# Refining a Helical Minibinder Against an ArsR Family Regulator

The binder covers a surface formed by the N-terminal loop and nearby helices of its target, an ArsR family transcriptional regulator from Gammaproteobacteria. The loop offers methionines, aromatic rings and lysines, while the helices offer mostly charged side chains.

Target sequence: MKYLFKGMQSPERFELLLSLTRISSENVISALKDYLVRGMDKKAAALTNHVEMPNFSAALKKLEEKAAVVEMIKEIDGKK

Starting design, a 93-residue minibinder: GPEEDEAELRELRVRRRELIVQKKATLRRMRAFGGPVSQDYRQAVQHLAYLVDLHEALLGADVPVDVMRDEVEQLGDFLEYARWQLRRAIRAQ

Predicted structure:
């Protein structure tokens, strides 16, 4: 299941999720931000930042894995 | 080729209609839920409504098969997410 969608992340939430990853490429980070924060289409975000789609997709998958863990923690805490 | 693309487009348009119907039903349920909801839930409601309006406005638009395939995938993924937000809200009640 996916938790991250075009334009739906605040800058603050994006930076926190990013901080949980080892993603360090400035181009990849900018592409992810253009997609998730600024609401640019996925392919356009990758192209504009000179990121190959397989690399972009792999980086997005890493963020999704962290977002899934965050949602699992929230569910545990919400059962109180 | 072109014939395979036309057949795929017909299937994708059927699937797209099915997803829009399910989105409308889910949106009605999410709006009717009377318990406490998260900001993520409220954002999901707003985005679901936007997607329903967008796809109704684009009904009948002629697009390449790869564009339609991507759109149908995104619709399905977001519908799954919206339903999950609703289930989470019900469980937290």
């Amino acid at each position: 299941m996916k938790y991250l969608f075009k334009g739906m992340q605040s800058p603050e939430r994006f930076e926190l999720l990013l901080s949980l990853t080892r993603i360090s490429s400035e181009n990849v980070i900018s592409a992810l931000k253009d997609y998730l924060v600024r609401g640019m289409d996925k392919k356009a975000a990758a192209l504009t930042n000179h990121v190959e789609m397989p690399n972009f997709s792999a980086a997005l998958k890493k963020l999704e894995e962290k977002a899934a863990v965050v949602e699992m923690i929230k569910e545990i805490d919400g059962k109180k | 080729g072109p014939e395979e693309d036309e057949a795929e487009l017909r299937e994708l348009r059927v699937r797209r209609r099915e997803l829009i119907v399910q989105k409308k039903a889910t949106l009605r349920r999410m709006r009717a839920f009377g318990g406490p909801v998260s900001q993520d839930y409220r954002q999901a409601v707003q985005h679901l409504a936007y997607l329903v309006d967008l796809h109704e406005a684009l009904l009948g638009a002629d697009v390449p098969v790869d564009v339609m395939r991507d759109e149908v995938e995104q619709l399905g993924d977001f519908l799954e997410y919206a339903r999950w937000q609703l289930r989470r809200a019900i469980r937290a009640q």

All structures and binding effects described here are computed, not measured. Each variant is built on and compared with the working design, the best one so far.

## 1. W84F

Trp84, in binder helix 3, lies against target Met1, Tyr3 and Glu71. Its replacement is predicted to be beneficial and enters the working design. Phe84 keeps Met1 and Tyr3 while releasing Glu71, so the smaller ring may simply fit better beside the loop.

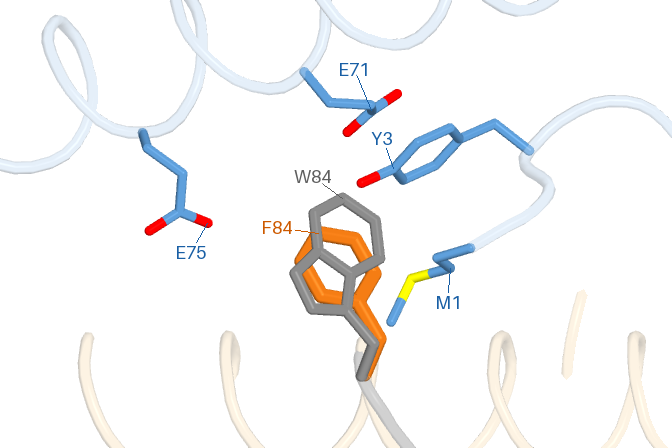
W84F beside target Met1, Tyr3, Glu71 and Glu75, with the old side chain gray, the new one orange and the target's residues blue. The close-ups each come from a single predicted structure, whose polar contacts are dashed; some don't hold up in repeat predictions, and the text doesn't count them.

## 2. R88M

Arg88, in helix 3, forms salt bridges with target Glu71 and Glu75 and a hydrogen bond to the Glu71 backbone, although it sits near the target's like-charged Lys74. Predicted affinity is lower with methionine, so arginine stays. Met88 only rests against Glu75, and binder Phe84 gains contact with Glu71. This acidic patch probably needs a positive partner.

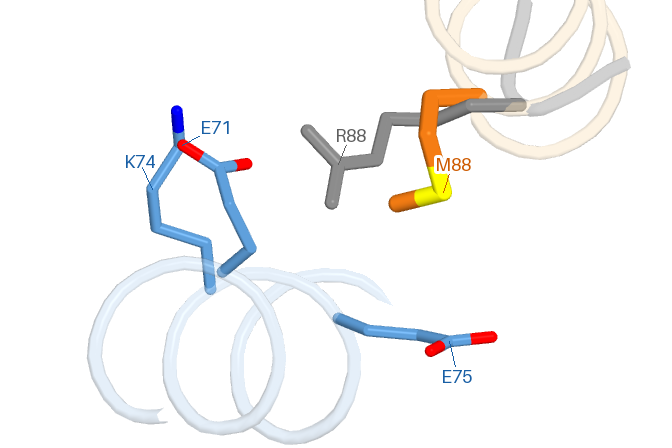
R88M with target Glu71, Lys74 and Glu75.

## 3. E80F

Glu80, in helix 3, leans on target Met1. The variant is inferior by the score and is set aside. Phe80 still meets Met1, as binder Tyr81 now does too, so the contacts do not explain the decline.

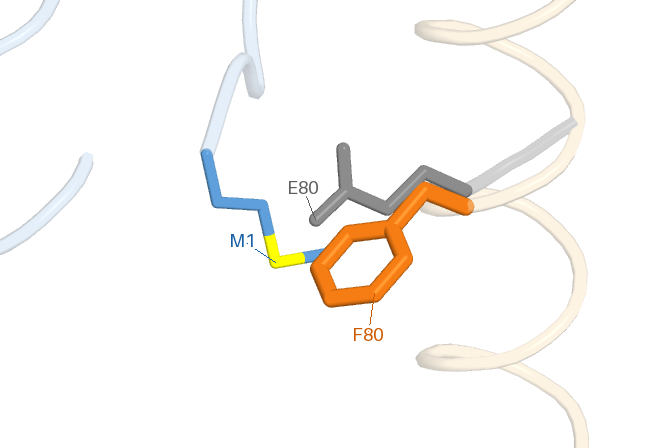
E80F next to target Met1.

## 4. Q43F/D77M/F84W

Gln43, in helix 2, touches target Met8 and hydrogen-bonds to its backbone. In helix 3, Asp77 pairs with target Lys2, and Phe84 covers target Met1 and Tyr3. The combination is predicted to impair binding severely and is dropped. The variant cannot be placed reliably on the target. Lost polar interactions may compound the return to the less favored tryptophan.

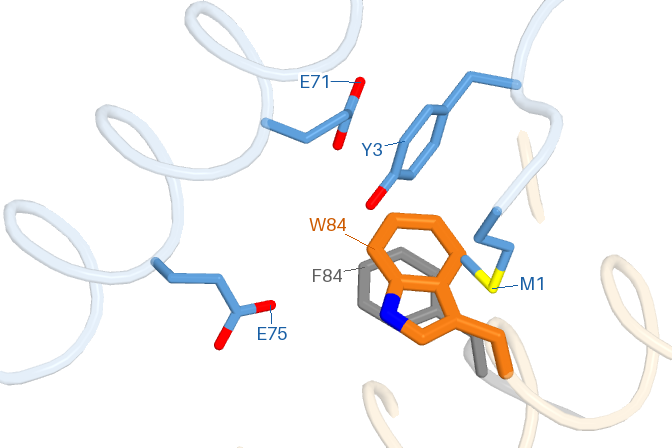
F84W with target Met1, Tyr3, Glu71 and Glu75.

## 5. Q74Y

Gln74, in binder helix 3, has no lasting contact with the target. This variant is expected to be a stronger binder and becomes the working design. Tyr74 lies against target Phe5 and hydrogen-bonds to the backbone of target Lys6, while binder Asp77 also reaches Phe5. Tyrosine likely suits the loop by offering both a ring for packing and a hydroxyl for exposed backbone.

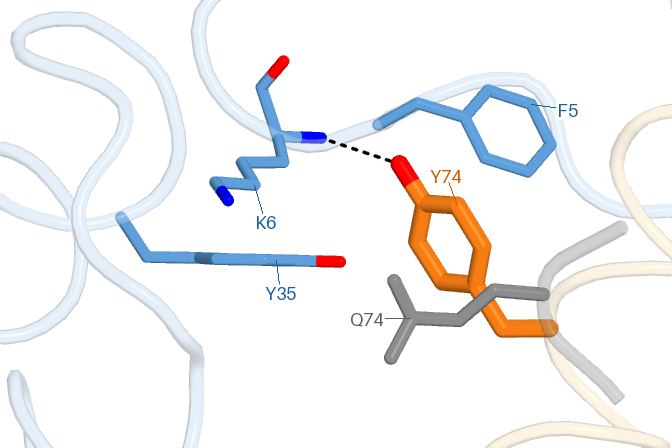
Q74Y with target Phe5, Lys6 and Tyr35.

## 6. A44S/Y50N/Y81W

In helix 2, Ala44 grazes target Met8 and Tyr50 grazes target Lys6. Tyr81, in helix 3, nestles against target Tyr3 and Phe5. Together the replacements are predicted to be deleterious, and none is kept. Ser44 still skims Met8, Asn50 loses touch, and Trp81 adds target Glu71. Binder Phe84 trades Tyr3 for target Glu75, suggesting that the larger ring crowds it, though the effects are not separated.

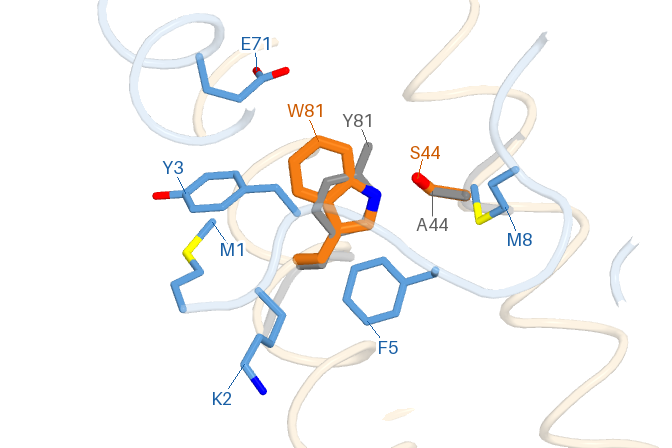
Y81W and A44S with target Tyr3, Phe5, Met8 and Glu71.

## 7. E11R/K23A/E80P

Glu11 and Lys23, in helix 1, do not engage the target, while Glu80 touches target Met1. Predicted affinity is higher, and all three replacements are carried forward. Pro80 retains Met1, binder Phe84 gains target Glu71, and binder Asp66 loses its salt bridge to target Lys43. Proline usually strains a helix and might adjust this one usefully, but no single replacement can be credited.

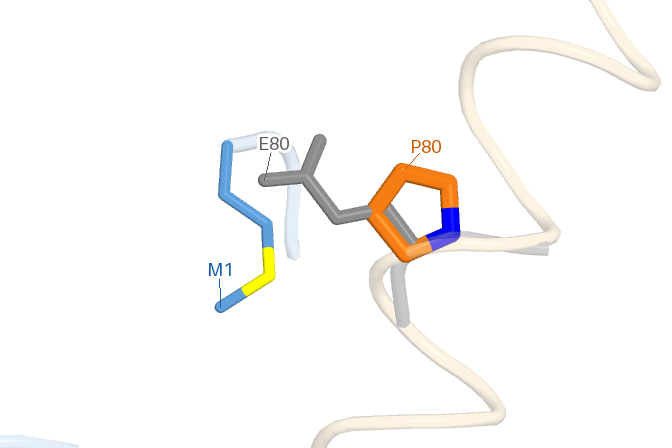
E80P next to target Met1.

## 8. H47D

His47, in helix 2, rests against target Lys6 and Met8. Aspartate is predicted to be strongly deleterious and is rejected. Asp47 only brushes Met8 and forms no salt bridge with Lys6, while binder Phe84 loses target Glu71. A short, charged side chain is probably a poor substitute for a ring beside methionine.

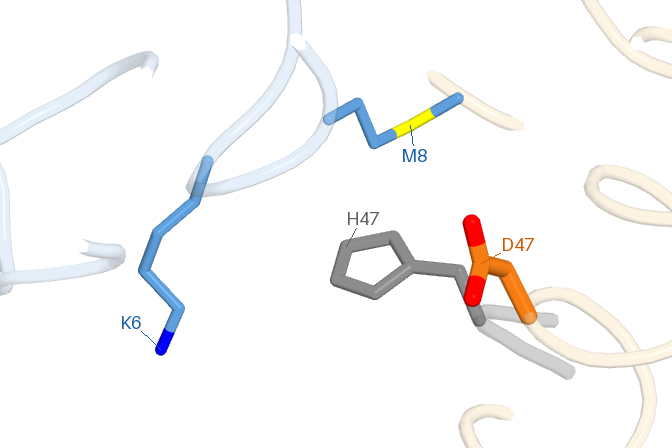
H47D with target Lys6 and Met8.

## 9. D77W/F78L/F84N

Along helix 3, Asp77 pairs with target Lys2, Phe78 contacts target Phe5 and Met8, and Phe84 meets target Met1, Tyr3 and Glu71. The variant is far inferior by the score and is discarded. Its placement is too uncertain to assign contacts, but removing aromatic rings along with a salt bridge plausibly undermines the grip on the loop.

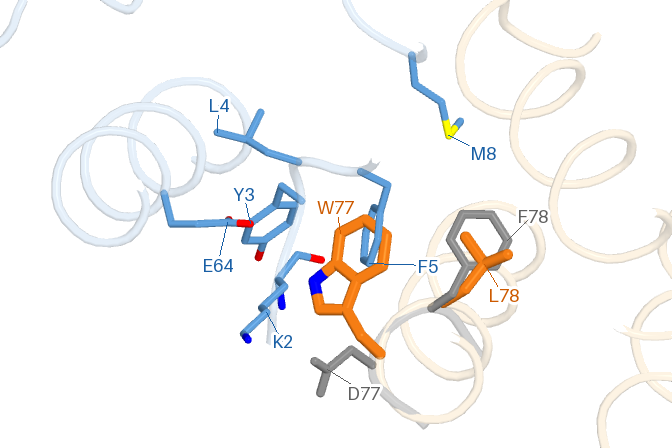
D77W and F78L laid onto the working design's pose, with target Lys2, Tyr3, Phe5 and Met8.

## 10. D70Y/P80K/R88L

Also in helix 3, Asp70 pairs with target Lys43, Pro80 touches target Met1, and Arg88 bridges target Glu71 and Glu75. This variant is expected to be a much weaker binder, so the working design stands. Tyr70 finds no partner, Lys80 hardly reaches Met1, and Leu88 merely lies against Glu75. Binder Tyr74 also loses target Lys6, and binder Asp77 its salt bridge to target Lys2. The widespread loss of charge pairing is a likely cause.

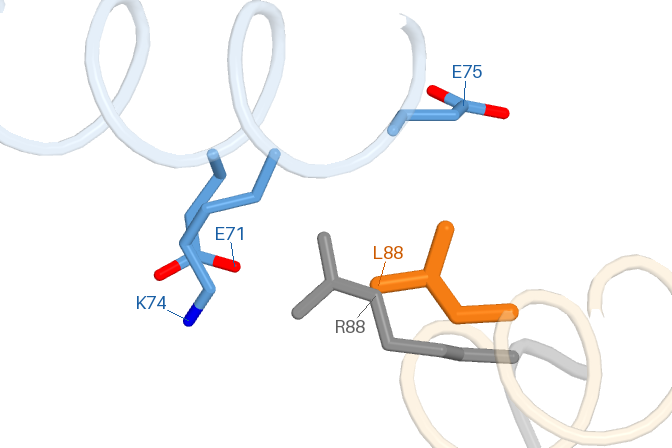
R88L with target Glu71, Lys74 and Glu75.

## 11. H47L/D70E/Y74S

His47 contacts target Lys6 and Met8, Asp70 pairs with target Lys43, and Tyr74 holds target Phe5 and Lys6. Predicted affinity is much lower, and the set is dropped. Glu70 preserves the salt bridge, but Leu47 keeps only Met8 and Ser74 disengages. The damage therefore probably comes from uncovering the loop around Lys6.

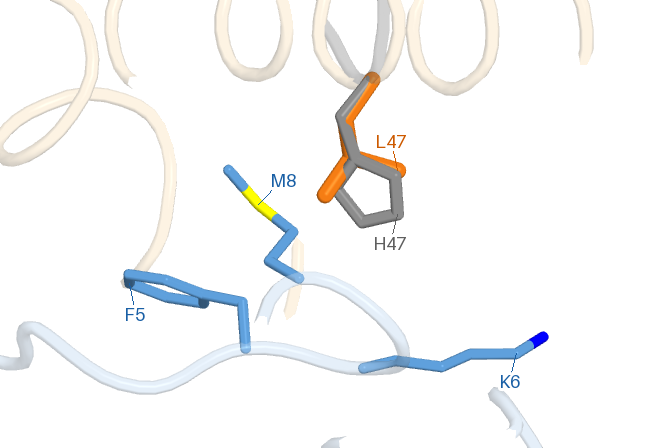
H47L with target Phe5, Lys6 and Met8.

## 12. Y81R

Tyr81 sits against the rings of target Tyr3 and Phe5. Arginine is predicted to impair binding greatly, so tyrosine remains. Arg81 touches both rings and adds a salt bridge to target Glu71, yet its neighbors suffer: Pro80 loses target Met1, Phe84 loses Tyr3, and Arg88 loses its backbone hydrogen bond. The binder's own Glu71 also nears the target's like-charged Asp41. The new charge pair apparently comes at the expense of the surrounding fit.

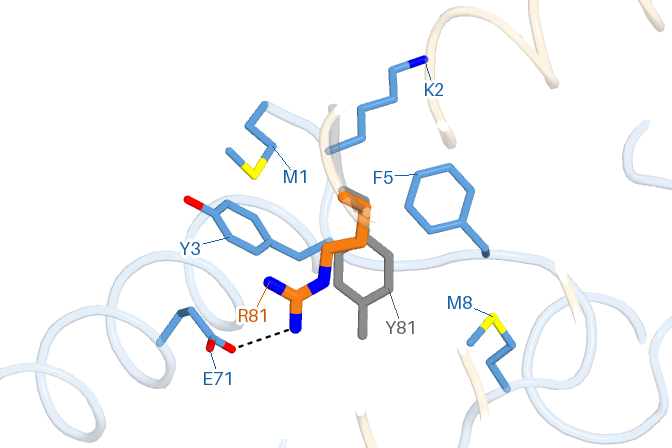
Y81R with target Met1, Tyr3, Phe5 and Glu71.

## 13. D40E

Asp40, in helix 2, forms a salt bridge with target Lys74 but lies near the target's acidic Glu71. The replacement is predicted to be neutral and is not adopted. Glu40 just skims Lys74 and is no longer close to Glu71, so the lost attraction and the relieved repulsion may cancel.

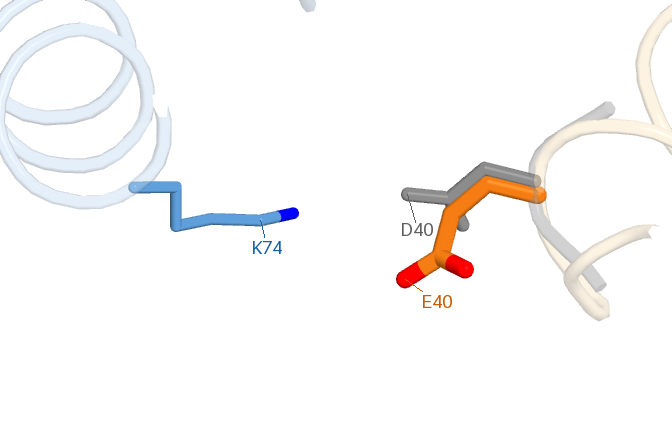
D40E next to target Lys74.

## 14. F78I

Phe78 spans target Phe5 and Met8. With isoleucine, the design is expected to be a weaker binder, and phenylalanine is retained. Ile78 reaches only Phe5, and binder Phe84 loses target Glu71. Hydrophobicity alone seems insufficient here without the reach of a ring.

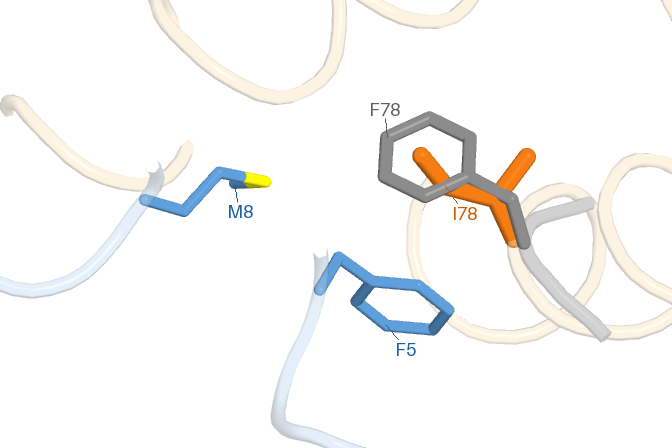
F78I with target Phe5 and Met8.

## 15. R16G

Arg16, in helix 1, lies outside the interface. Predicted affinity is essentially unchanged, and the working design stays as it is. Gly16 likewise has no partner, which probably explains the indifference, although binder Glu71 moves near target Asp41.

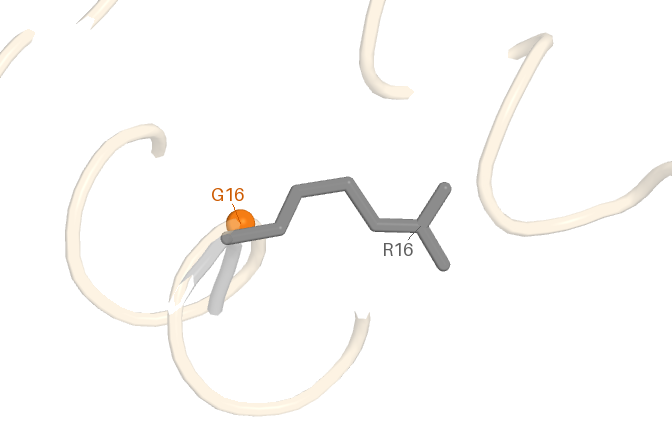
R16G, with no target residue close enough to be drawn.

## 16. Y74L/F78W/Y81R

Binder Tyr74, Phe78 and Tyr81 surround target Phe5 and also touch target Lys6, Met8 and Tyr3, respectively. The combination is predicted to be highly deleterious and is discarded. No dependable model of the complex emerges. Y81R is very unfavorable alone and may suffice to explain this, leaving the effects of the other replacements unknown.

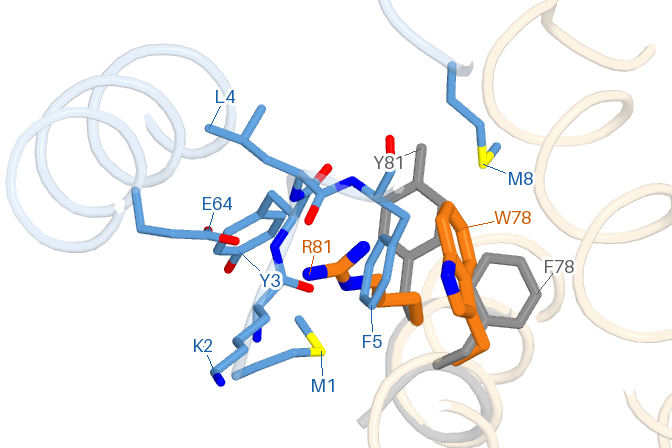
Y81R and F78W laid onto the working design's pose, with target Met1, Tyr3, Phe5 and Met8.

## 17. G1S

Gly1 begins the binder in a loop with no persistent target contact. The variant is about equal by the score, and glycine stays. Ser1 is similarly unengaged, so a small change at this chain end presumably matters little.

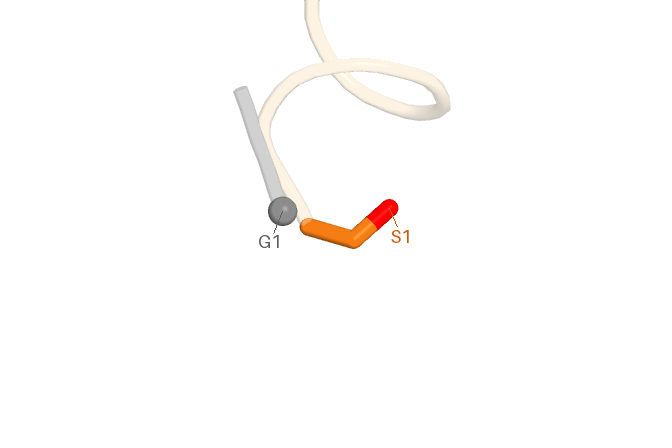
G1S, with no target residue near enough to be shown.

## 18. H55M/Y74E/P80Q

His55, in helix 2, has no regular partner, Tyr74 engages target Phe5 and Lys6, and Pro80 touches target Met1. These replacements are predicted to impair binding and are not kept. Met55 remains unengaged, Gln80 keeps Met1, and binder Arg88 adds packing against target Glu75. Binder Glu74 only grazes Lys6, making the lost tyrosine the likeliest cause, though it is not tested alone.

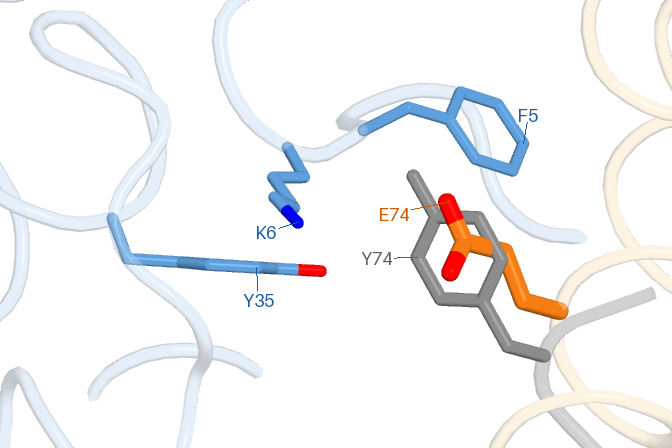
Y74E with target Phe5, Lys6 and Tyr35.

## The final design

The best design is variant 7, which carries E11R/K23A/Q74Y/E80P/W84F. It is expected to be a much stronger binder than the starting design, and its interface is modelled with confidence.

Final sequence: GPEEDEAELRRLRVRRRELIVQAKATLRRMRAFGGPVSQDYRQAVQHLAYLVDLHEALLGADVPVDVMRDEVEYLGDFLPYARFQLRRAIRAQ

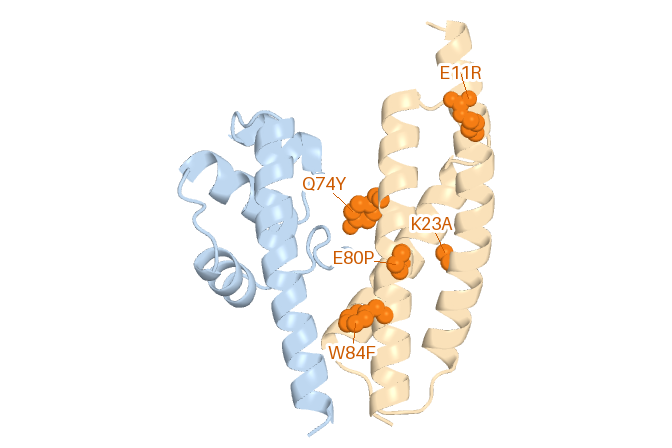
The final complex, with the target pale blue, the binder pale orange and the side chains that differ from the start as orange spheres.

## What this target wants from a binder

The predictions favor an aromatic face on binder helix 3 against the target's N-terminal loop. Binder Tyr74, Phe78 and Tyr81 gather around target Phe5, with Tyr74 also bonding to the loop's backbone. At position 84, phenylalanine is preferred to tryptophan over target Met1 and Tyr3. From helix 2, His47 covers target Lys6 and joins Gln43 on target Met8. Pro80 is accommodated beside Met1, although its own contribution is unresolved.

Around this core, the predictions favor complementary charge, most clearly Arg88 against target Glu71 and Glu75. Binder Asp40, Asp70, Asp77 and Arg91 pair with target Lys74, Lys43, Lys2 and Glu75, respectively, but none is shown to be essential alone.

The predictions argue against exchanging the rings at binder positions 47 and 81 for aspartate and arginine, shortening Phe78, neutralizing Arg88 or placing phenylalanine at position 80. They favor new contacts that leave the existing packing against the loop intact.